Designing a minibinder against ArdA

The target is the antirestriction protein ArdA from Clostridium.

Target sequence: MFEIYIYNLGTYNTIYTSVTNLDELEDEIFKATNHGMNDYEVGILDYPYDFKVNDLHTLFKIAEDYQTRIEDVGALLHCFSDNEVIEILEKGKFYTIVDSDNEVNAFEEYANEYDIIEIPPHLENYIDYKSMMIDWQHNGLAVEHIGNGQYLIVDTW

Starting binder: EEPLTPEQEVLVALIIEILEASGDVNSQRAIFDAKKRVRKRAPGISKSEFALVFARALKIARRRQAQ

The two are predicted to dock like this:
């Protein structure tokens, strides 16, 4: 799933491979480093998702520890520190990923999809979602661009 | 680990029931539904009490699913 290279700093050889989880990553590193005898570097060549992360081990470890989809953990790590992501998952803060061209439309889709506001149908066109989003962001709602027309929304509680 | 009040224990049990019924205790839809249900059941709940009952319920539900 993730295309990676493992550069052996002891032999100067590079291995190109694919991994999907922590066990596969650790196994590939073990093989590439002469059973762990050498220092190494890991680089990500291709992502199966639209986020970027600094460290695959952290991504896979958190996903395993909290039994959370890799795509969700990766999106969270793209926008937040490791400790913030752990807090989100530990406390069960609601989050969602929304496909949209801009953050206001992403917020509107989130609000409608999850019935955040009960709006009579005849009033739907009168809602100022931009002002509502700004107010909620001042109260701690996160609306973060993760690239490729996607936004991560994290609720305060 | 801080002991829960009887009222908090009721909320924890409710959250666990909703999460386990979903088939995936980390389902964002299930978490959202549980939050909505807790707010309806305890409309005056503080943010800290809300976080406490959810953290406890998720810890239990995740442990059960992992077994």
């Amino acid at each position: 799933m993730f295309e990676i290279y493992i550069y052996n700093l002891g032999t100067y050889n590079t291995i190109y491979t694919s991994v999907t989880n922590l066990d596969e990553l650790e196994d590939e590193i073990f093989k590439a480093t002469n059973h762990g005898m050498n220092d190494y570097e890991v680089g990500i060549l291709d992502y199966p998702y639209d986020f970027k992360v600094n460290d695959l081990h952290t991504l896979f470890k958190i996903a395993e520890d909290y039994q959370t989809r890799i795509e969700d953990v990766g999106a969270l790590l793209h926008c937040f520190s490791d400790n913030e992501v752990i807090e989100i998952l530990e406390k069960g803060k609601f989050y969602t990923i929304v496909d949209s061209d801009n953050e206001v439309n992403a917020f509107e889709e989130y609000a409608n999809e999850y019935d955040i506001i009960e709006i009579p149908p005849h009033l739907e066109n009168y809602i100022d979602y931009k002002s509502m989003m700004i107010d909620w962001q001042h109260n701690g709602l996160a609306v973060e661009h993760i690239g490729n027309g996607q936004y991560l929304i994290v609720d305060t509680w | 680990e801080e002991p829960l009040t009887p009222e908090q224990e009721v909320l924890v049990a409710l959250i666990i029931e909703i999460l386990e019924a979903s088939g995936d205790v980390n389902s964002q839809r299930a978490i959202f539904d549980a939050k909505k249900r807790v707010r309806k059941r305890a409309p005056g709940i503080s943010k800290s009490e809300f976080a406490l009952v959810f953290a406890r319920a998720l810890k239990i539900a995740r442990r059960r699913q992992a077994q």

Every structure and binding outcome here is a computational prediction, not a measurement.

The first step is F32D, and computationally this variant binds far less favorably than the starting design. The binder's Phe32, on helix 2, rests against the target's Phe94, Tyr114 and Ile116. With aspartate there, no reliable bound arrangement emerges, probably because a short, charged side chain suits this hydrophobic patch poorly. The starting design remains the current lead.

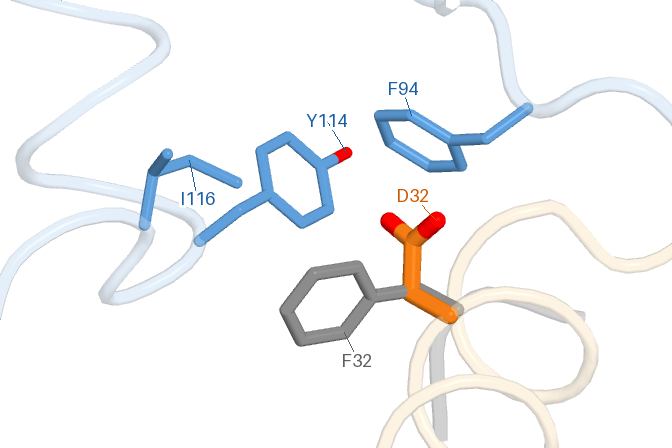
F32D laid onto the starting design's pose by the target's Phe94, Tyr114 and Ile116, with the old side chain gray, the new one orange and target residues blue. Dashes in these pictures mark polar contacts in a single prediction; a bond that most other predictions lack is treated as absent in the text.

With F54M, predicted affinity rises. On binder helix 3, Phe54 only grazes the target's Lys91, whereas methionine settles against Gly92. The binder's Arg62 also gains a backbone hydrogen bond to the target's Gln67. A flexible side chain may fit this surface better than a rigid ring. F54M is carried forward.

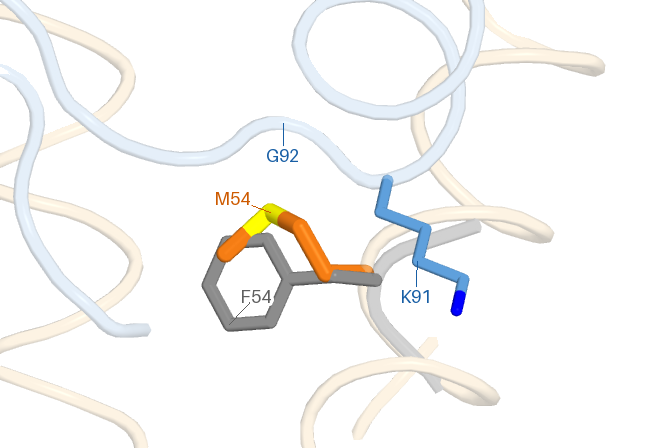
F54M beside the target's Lys91 and Gly92.

After N26A, the modelled interface is plausibly much more stable. The binder's loop residue Asn26 hydrogen-bonds to the backbone of the target's Tyr66 and Gln67. Alanine gives up those bonds and sits against Thr68, while the binder's Lys35 gains contact with the target's Phe94. A close fit seems to matter more here than polar bonds. N26A joins the current lead.

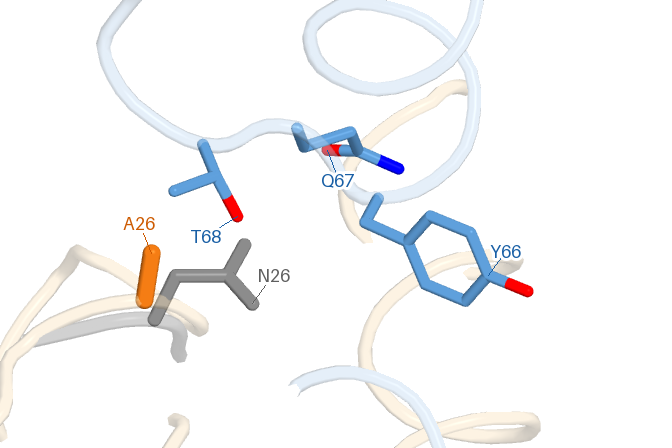
N26A with the target's Tyr66, Gln67 and Thr68.

K35L renders the binder far less sticky toward the target in the prediction. Lys35, on binder helix 2, hydrogen-bonds to the backbone of the target's Gly92 and Trp157 and lies against Lys93, Phe94 and Trp157. Leucine makes no lasting contact, and the binder's Arg39 and Lys47 lose Trp157 too. The site appears to need a long side chain with a polar tip. The mutation is dropped.

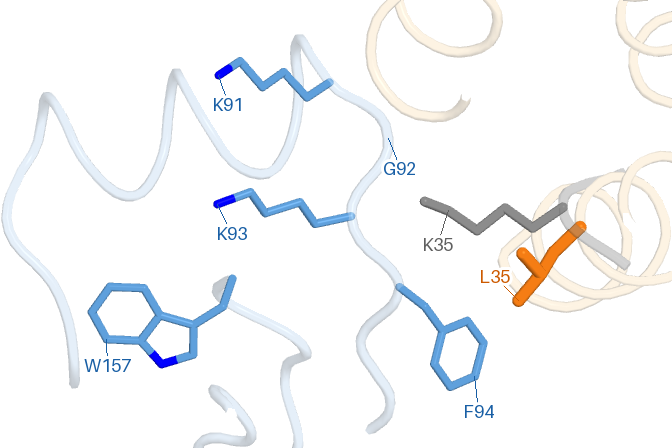
K35L near the target's Lys91, Gly92, Lys93, Phe94 and Trp157.

For F32Y, predicted binding is steady. Tyrosine keeps phenylalanine's contacts with the target's Phe94 and Tyr114 and adds a hydrogen bond to the Tyr114 backbone. Meanwhile the binder's Lys35 trades the target's Gly92 and Phe94 for a salt bridge with Asp155. The gains and losses may cancel, and the current lead keeps Phe32.

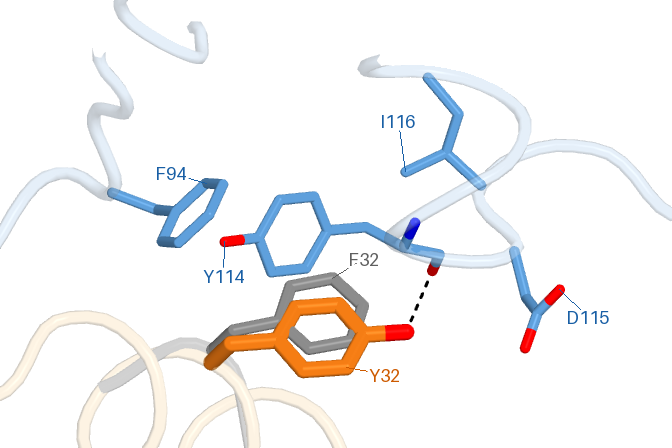
F32Y with the target's Phe94, Tyr114, Asp115 and Ile116.

Between the A26K variant and the current lead, the better predicted binder is the current lead, by a wide margin. Lysine lies against the target's Gln67 rather than Thr68. The binder's Arg62 gains packing with Gln67, but its Gln65 loses a hydrogen bond there and its Lys35 stops packing against the target's Trp157. A long, charged side chain probably disturbs the close fit that alanine allows.

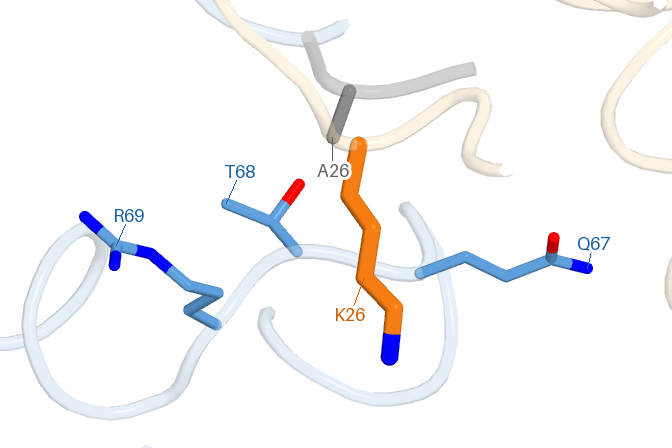
A26K beside the target's Gln67, Thr68 and Arg69.

Computationally, the binder carrying R62D binds much less favorably than the current lead. Arg62, on binder helix 3, lies against the target's Tyr66 and hydrogen-bonds to the Leu89 backbone, besides its own backbone bond to Gln67. The variant has no dependable docked position. Aspartate lacks arginine's reach and brings negative charge near the target's Asp65 and Glu90, either of which could contribute. Arg62 stays.

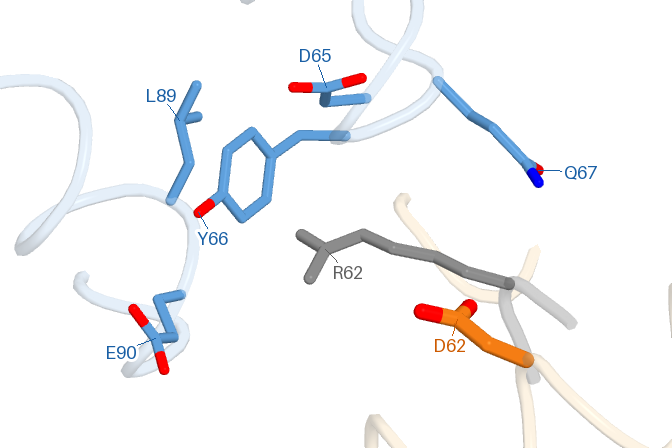
R62D with the target's Asp65, Tyr66, Gln67, Leu89 and Glu90.

With L58Y, predicted affinity falls sharply. Leu58, on binder helix 3, only brushes the target's stretch from Leu89 to Gly92, yet with tyrosine the model finds no convincing complex. There may be too little room for the ring, so a light contact does not necessarily mean free space. Leu58 is kept.

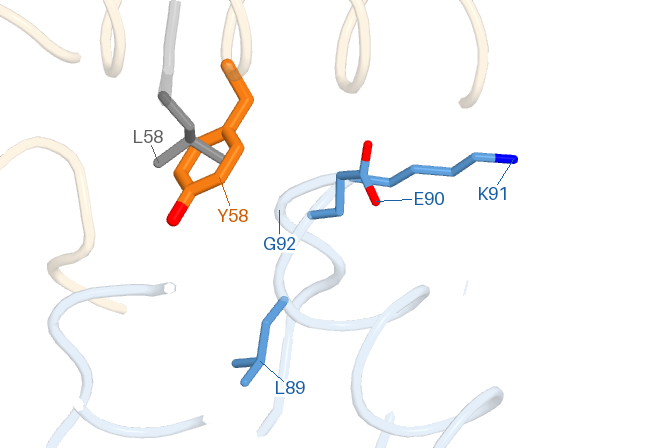
L58Y facing the target's Leu89, Glu90, Lys91 and Gly92.

The next step combines K35I and A55E, and the predicted interface is plausibly less stable. Isoleucine touches the target's Trp157 but lacks lysine's hydrogen bonds. On binder helix 3, Ala55 skims the target's Glu90 and Lys91, whereas glutamate presses against Glu90, bringing like charges together. New contacts from the binder's Arg39 and Ala51 to Trp157 do not compensate. Either mutation could be responsible, and neither is kept.

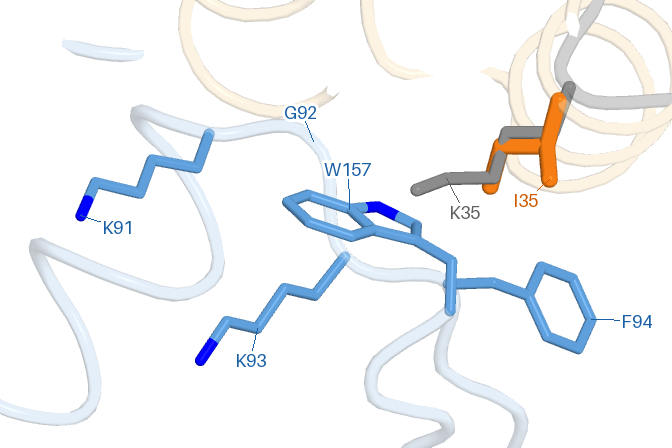
K35I near the target's Lys91, Gly92, Lys93, Phe94 and Trp157.

F50L leaves the modelled binder no more or less sticky. Leucine, like phenylalanine at this helix 3 position, rests on the target's Trp157, although the binder's Lys35 loses its packing with Phe94 and Trp157. Position 50 seems not to need an aromatic ring. The current lead is unchanged.

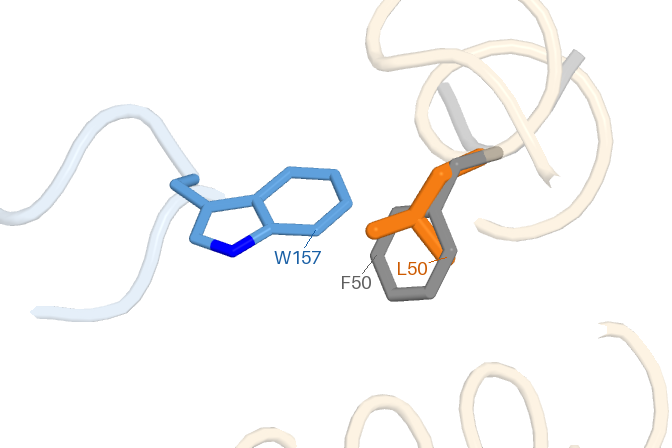
F50L against the target's Trp157.

For A55Q, computed binding holds steady. Glutamine reaches the target's Glu90, which alanine hardly touches, with no evident benefit. A larger neutral residue is thus tolerated, which suggests that size at position 55 was not the trouble in the K35I and A55E pair. Ala55 stays.

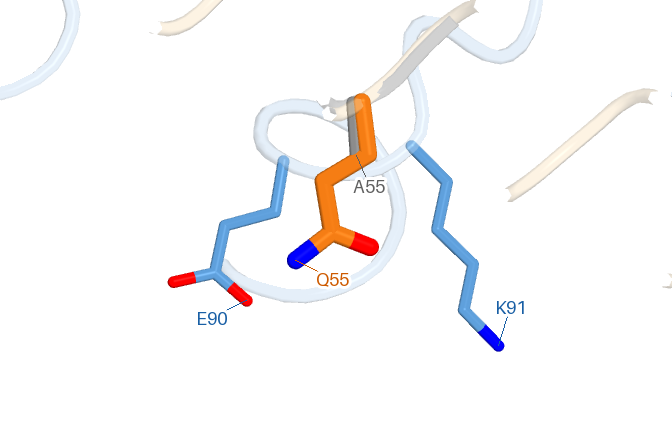
A55Q beside the target's Glu90 and Lys91.

Between a variant with both F32M and K35R and the current lead, the better predicted binder is the variant. Methionine keeps the contacts with the target's Phe94 and Tyr114 and also reaches Ile116. Arginine gives up lysine's backbone hydrogen bonds and its contacts with Lys93 and Phe94, but stays on Trp157 and forms a salt bridge with Asp155. The binder's Arg29 and Lys36 gain hydrogen bonds to the backbone of the target's Glu113 and Tyr114, respectively. Fuller hydrophobic coverage and charge pairing may both help, but their effects cannot be separated. Both mutations enter the current lead.

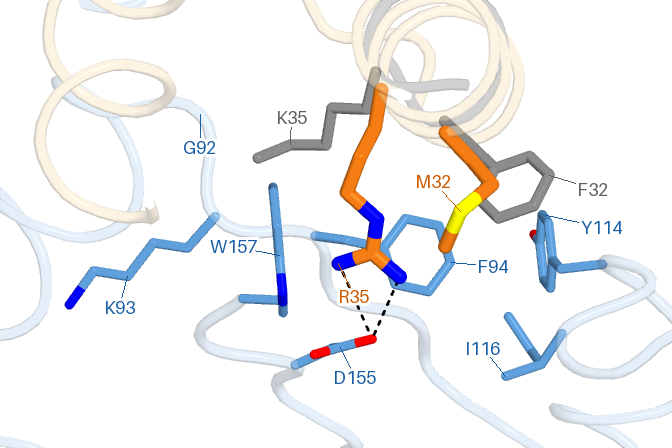
F32M and K35R with the target's Gly92, Lys93, Phe94, Tyr114, Ile116, Asp155 and Trp157.

Computationally, the R62A binder compares very unfavorably with the current lead. Alanine loses arginine's hold on the target's Tyr66 and Leu89 and only grazes Gln67. The binder's Ala26 also leaves the target's Thr68, and its Gln65 loses the bond to Gln67. Since a neutral replacement also fares badly, R62D probably reflects more than charge repulsion, with arginine itself anchoring this end of the interface. Arg62 is retained.

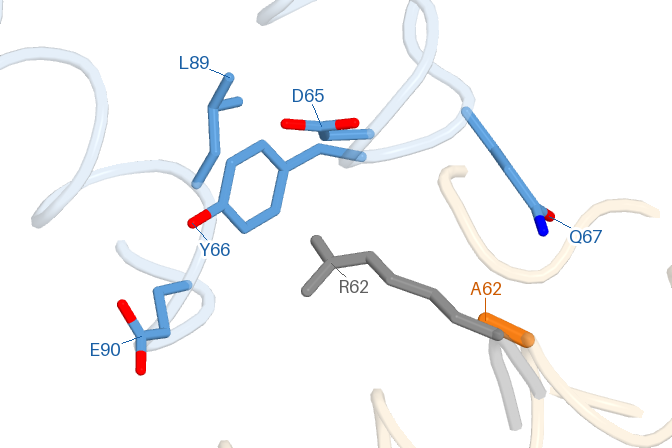
R62A with the target's Asp65, Tyr66, Gln67, Leu89 and Glu90.

With D24V, predicted affinity falls. Neither residue at this binder loop position makes lasting contact with the target, so direct contacts do not explain the result. The loop may shift: Ala26 leaves the target's Thr68 and the binder's Gln65 loses its bond to Gln67, although Arg62 gains packing there. Asp24 stays.

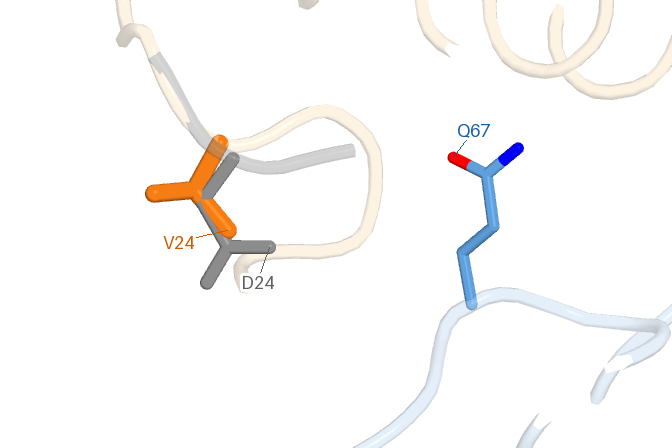
D24V near the target's Gln67.

After V25H and R39L together, the modelled interface is plausibly less stable. In the binder's loop, Val25 rests on the target's Gln67, a contact histidine does not keep. On helix 2, leucine touches the target's Trp157 as Arg39 does. The binder's Ala26, Arg62 and Gln65 change contacts as they do with D24V. This hints at the loop, but neither mutation is tested alone. Both are dropped.

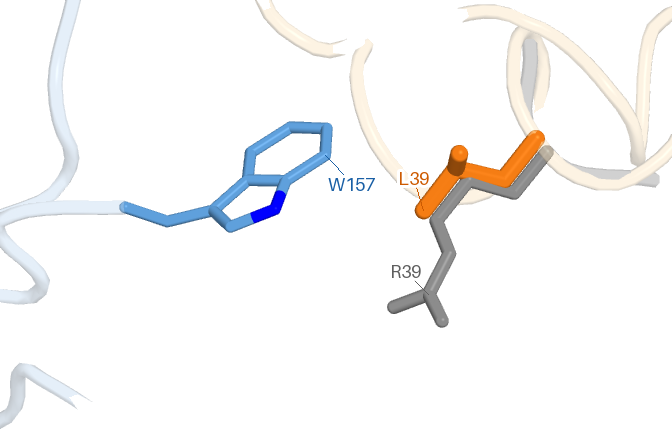
R39L against the target's Trp157.

Q65A makes the binder neither more nor less sticky in the prediction. Gln65, near the end of binder helix 3, hydrogen-bonds to the target's Gln67, which alanine scarcely reaches. The bond appears dispensable, so its loss in other steps is more likely a symptom than a cause. The current lead keeps Gln65.

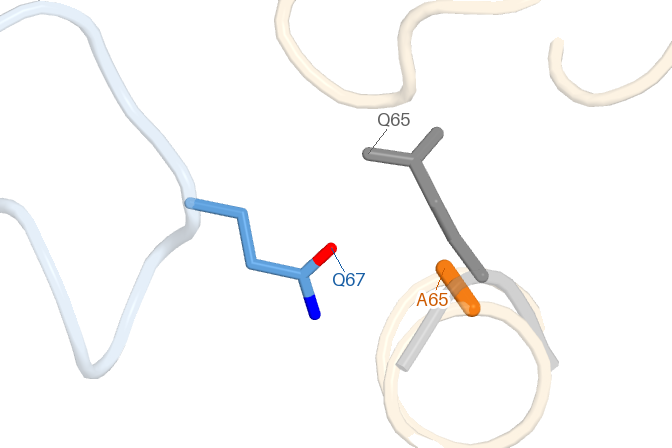
Q65A beside the target's Gln67.

For A26P, predicted binding is lower. Proline loses alanine's contact with the target's Thr68 and makes no lasting one of its own. The binder's Arg62 gains packing with the target's Gln67, while its Gln65 loses the bond there. Proline's constrained backbone may keep the loop from settling against the target. Ala26 stays.

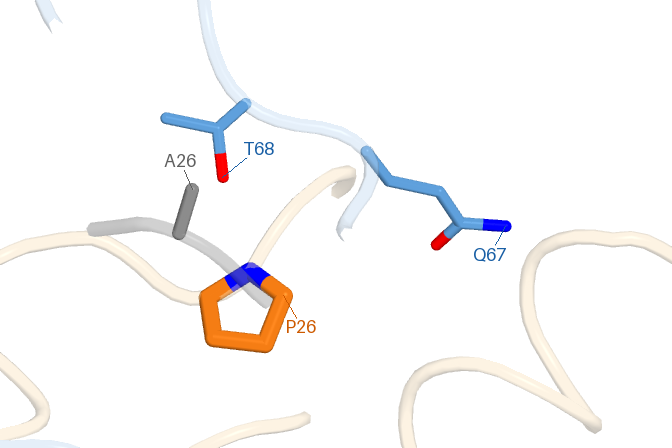
A26P near the target's Gln67 and Thr68.

The best design overall carries F54M, N26A, F32M and K35R. It has a confidently modelled interface and is predicted to bind far better than the starting design.

Final binder: EEPLTPEQEVLVALIIEILEASGDVASQRAIMDARKRVRKRAPGISKSEFALVMARALKIARRRQAQ

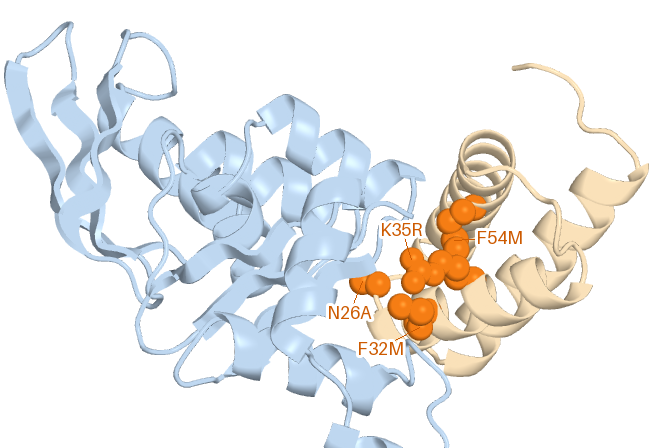
The final complex, with the target pale blue, the binder pale orange and side chains that differ from the start as orange spheres.

The predictions favor a large, uncharged side chain at binder position 32, such as methionine, phenylalanine or tyrosine, over the target's Phe94 and Tyr114. They favor a long, basic residue at 35 near the target's Asp155 and Trp157, and arginine at 62 against Tyr66 and Leu89. Position 26 does best with small alanine against the target's Thr68, in a loop that keeps Asp24 and Val25, and position 54 prefers methionine to phenylalanine. The binder's Gln28, Arg29, Lys36 and Lys47 also contact the target but are never varied, while positions 50, 55 and 65 tolerate leucine, glutamine and alanine, respectively.

The predictions disfavor aspartate at 32, short replacements at 62, tyrosine at 58, and lysine or proline at 26. They also argue against branched hydrophobic residues at 35 and, less certainly, an acidic residue at 55 facing the target's Glu90.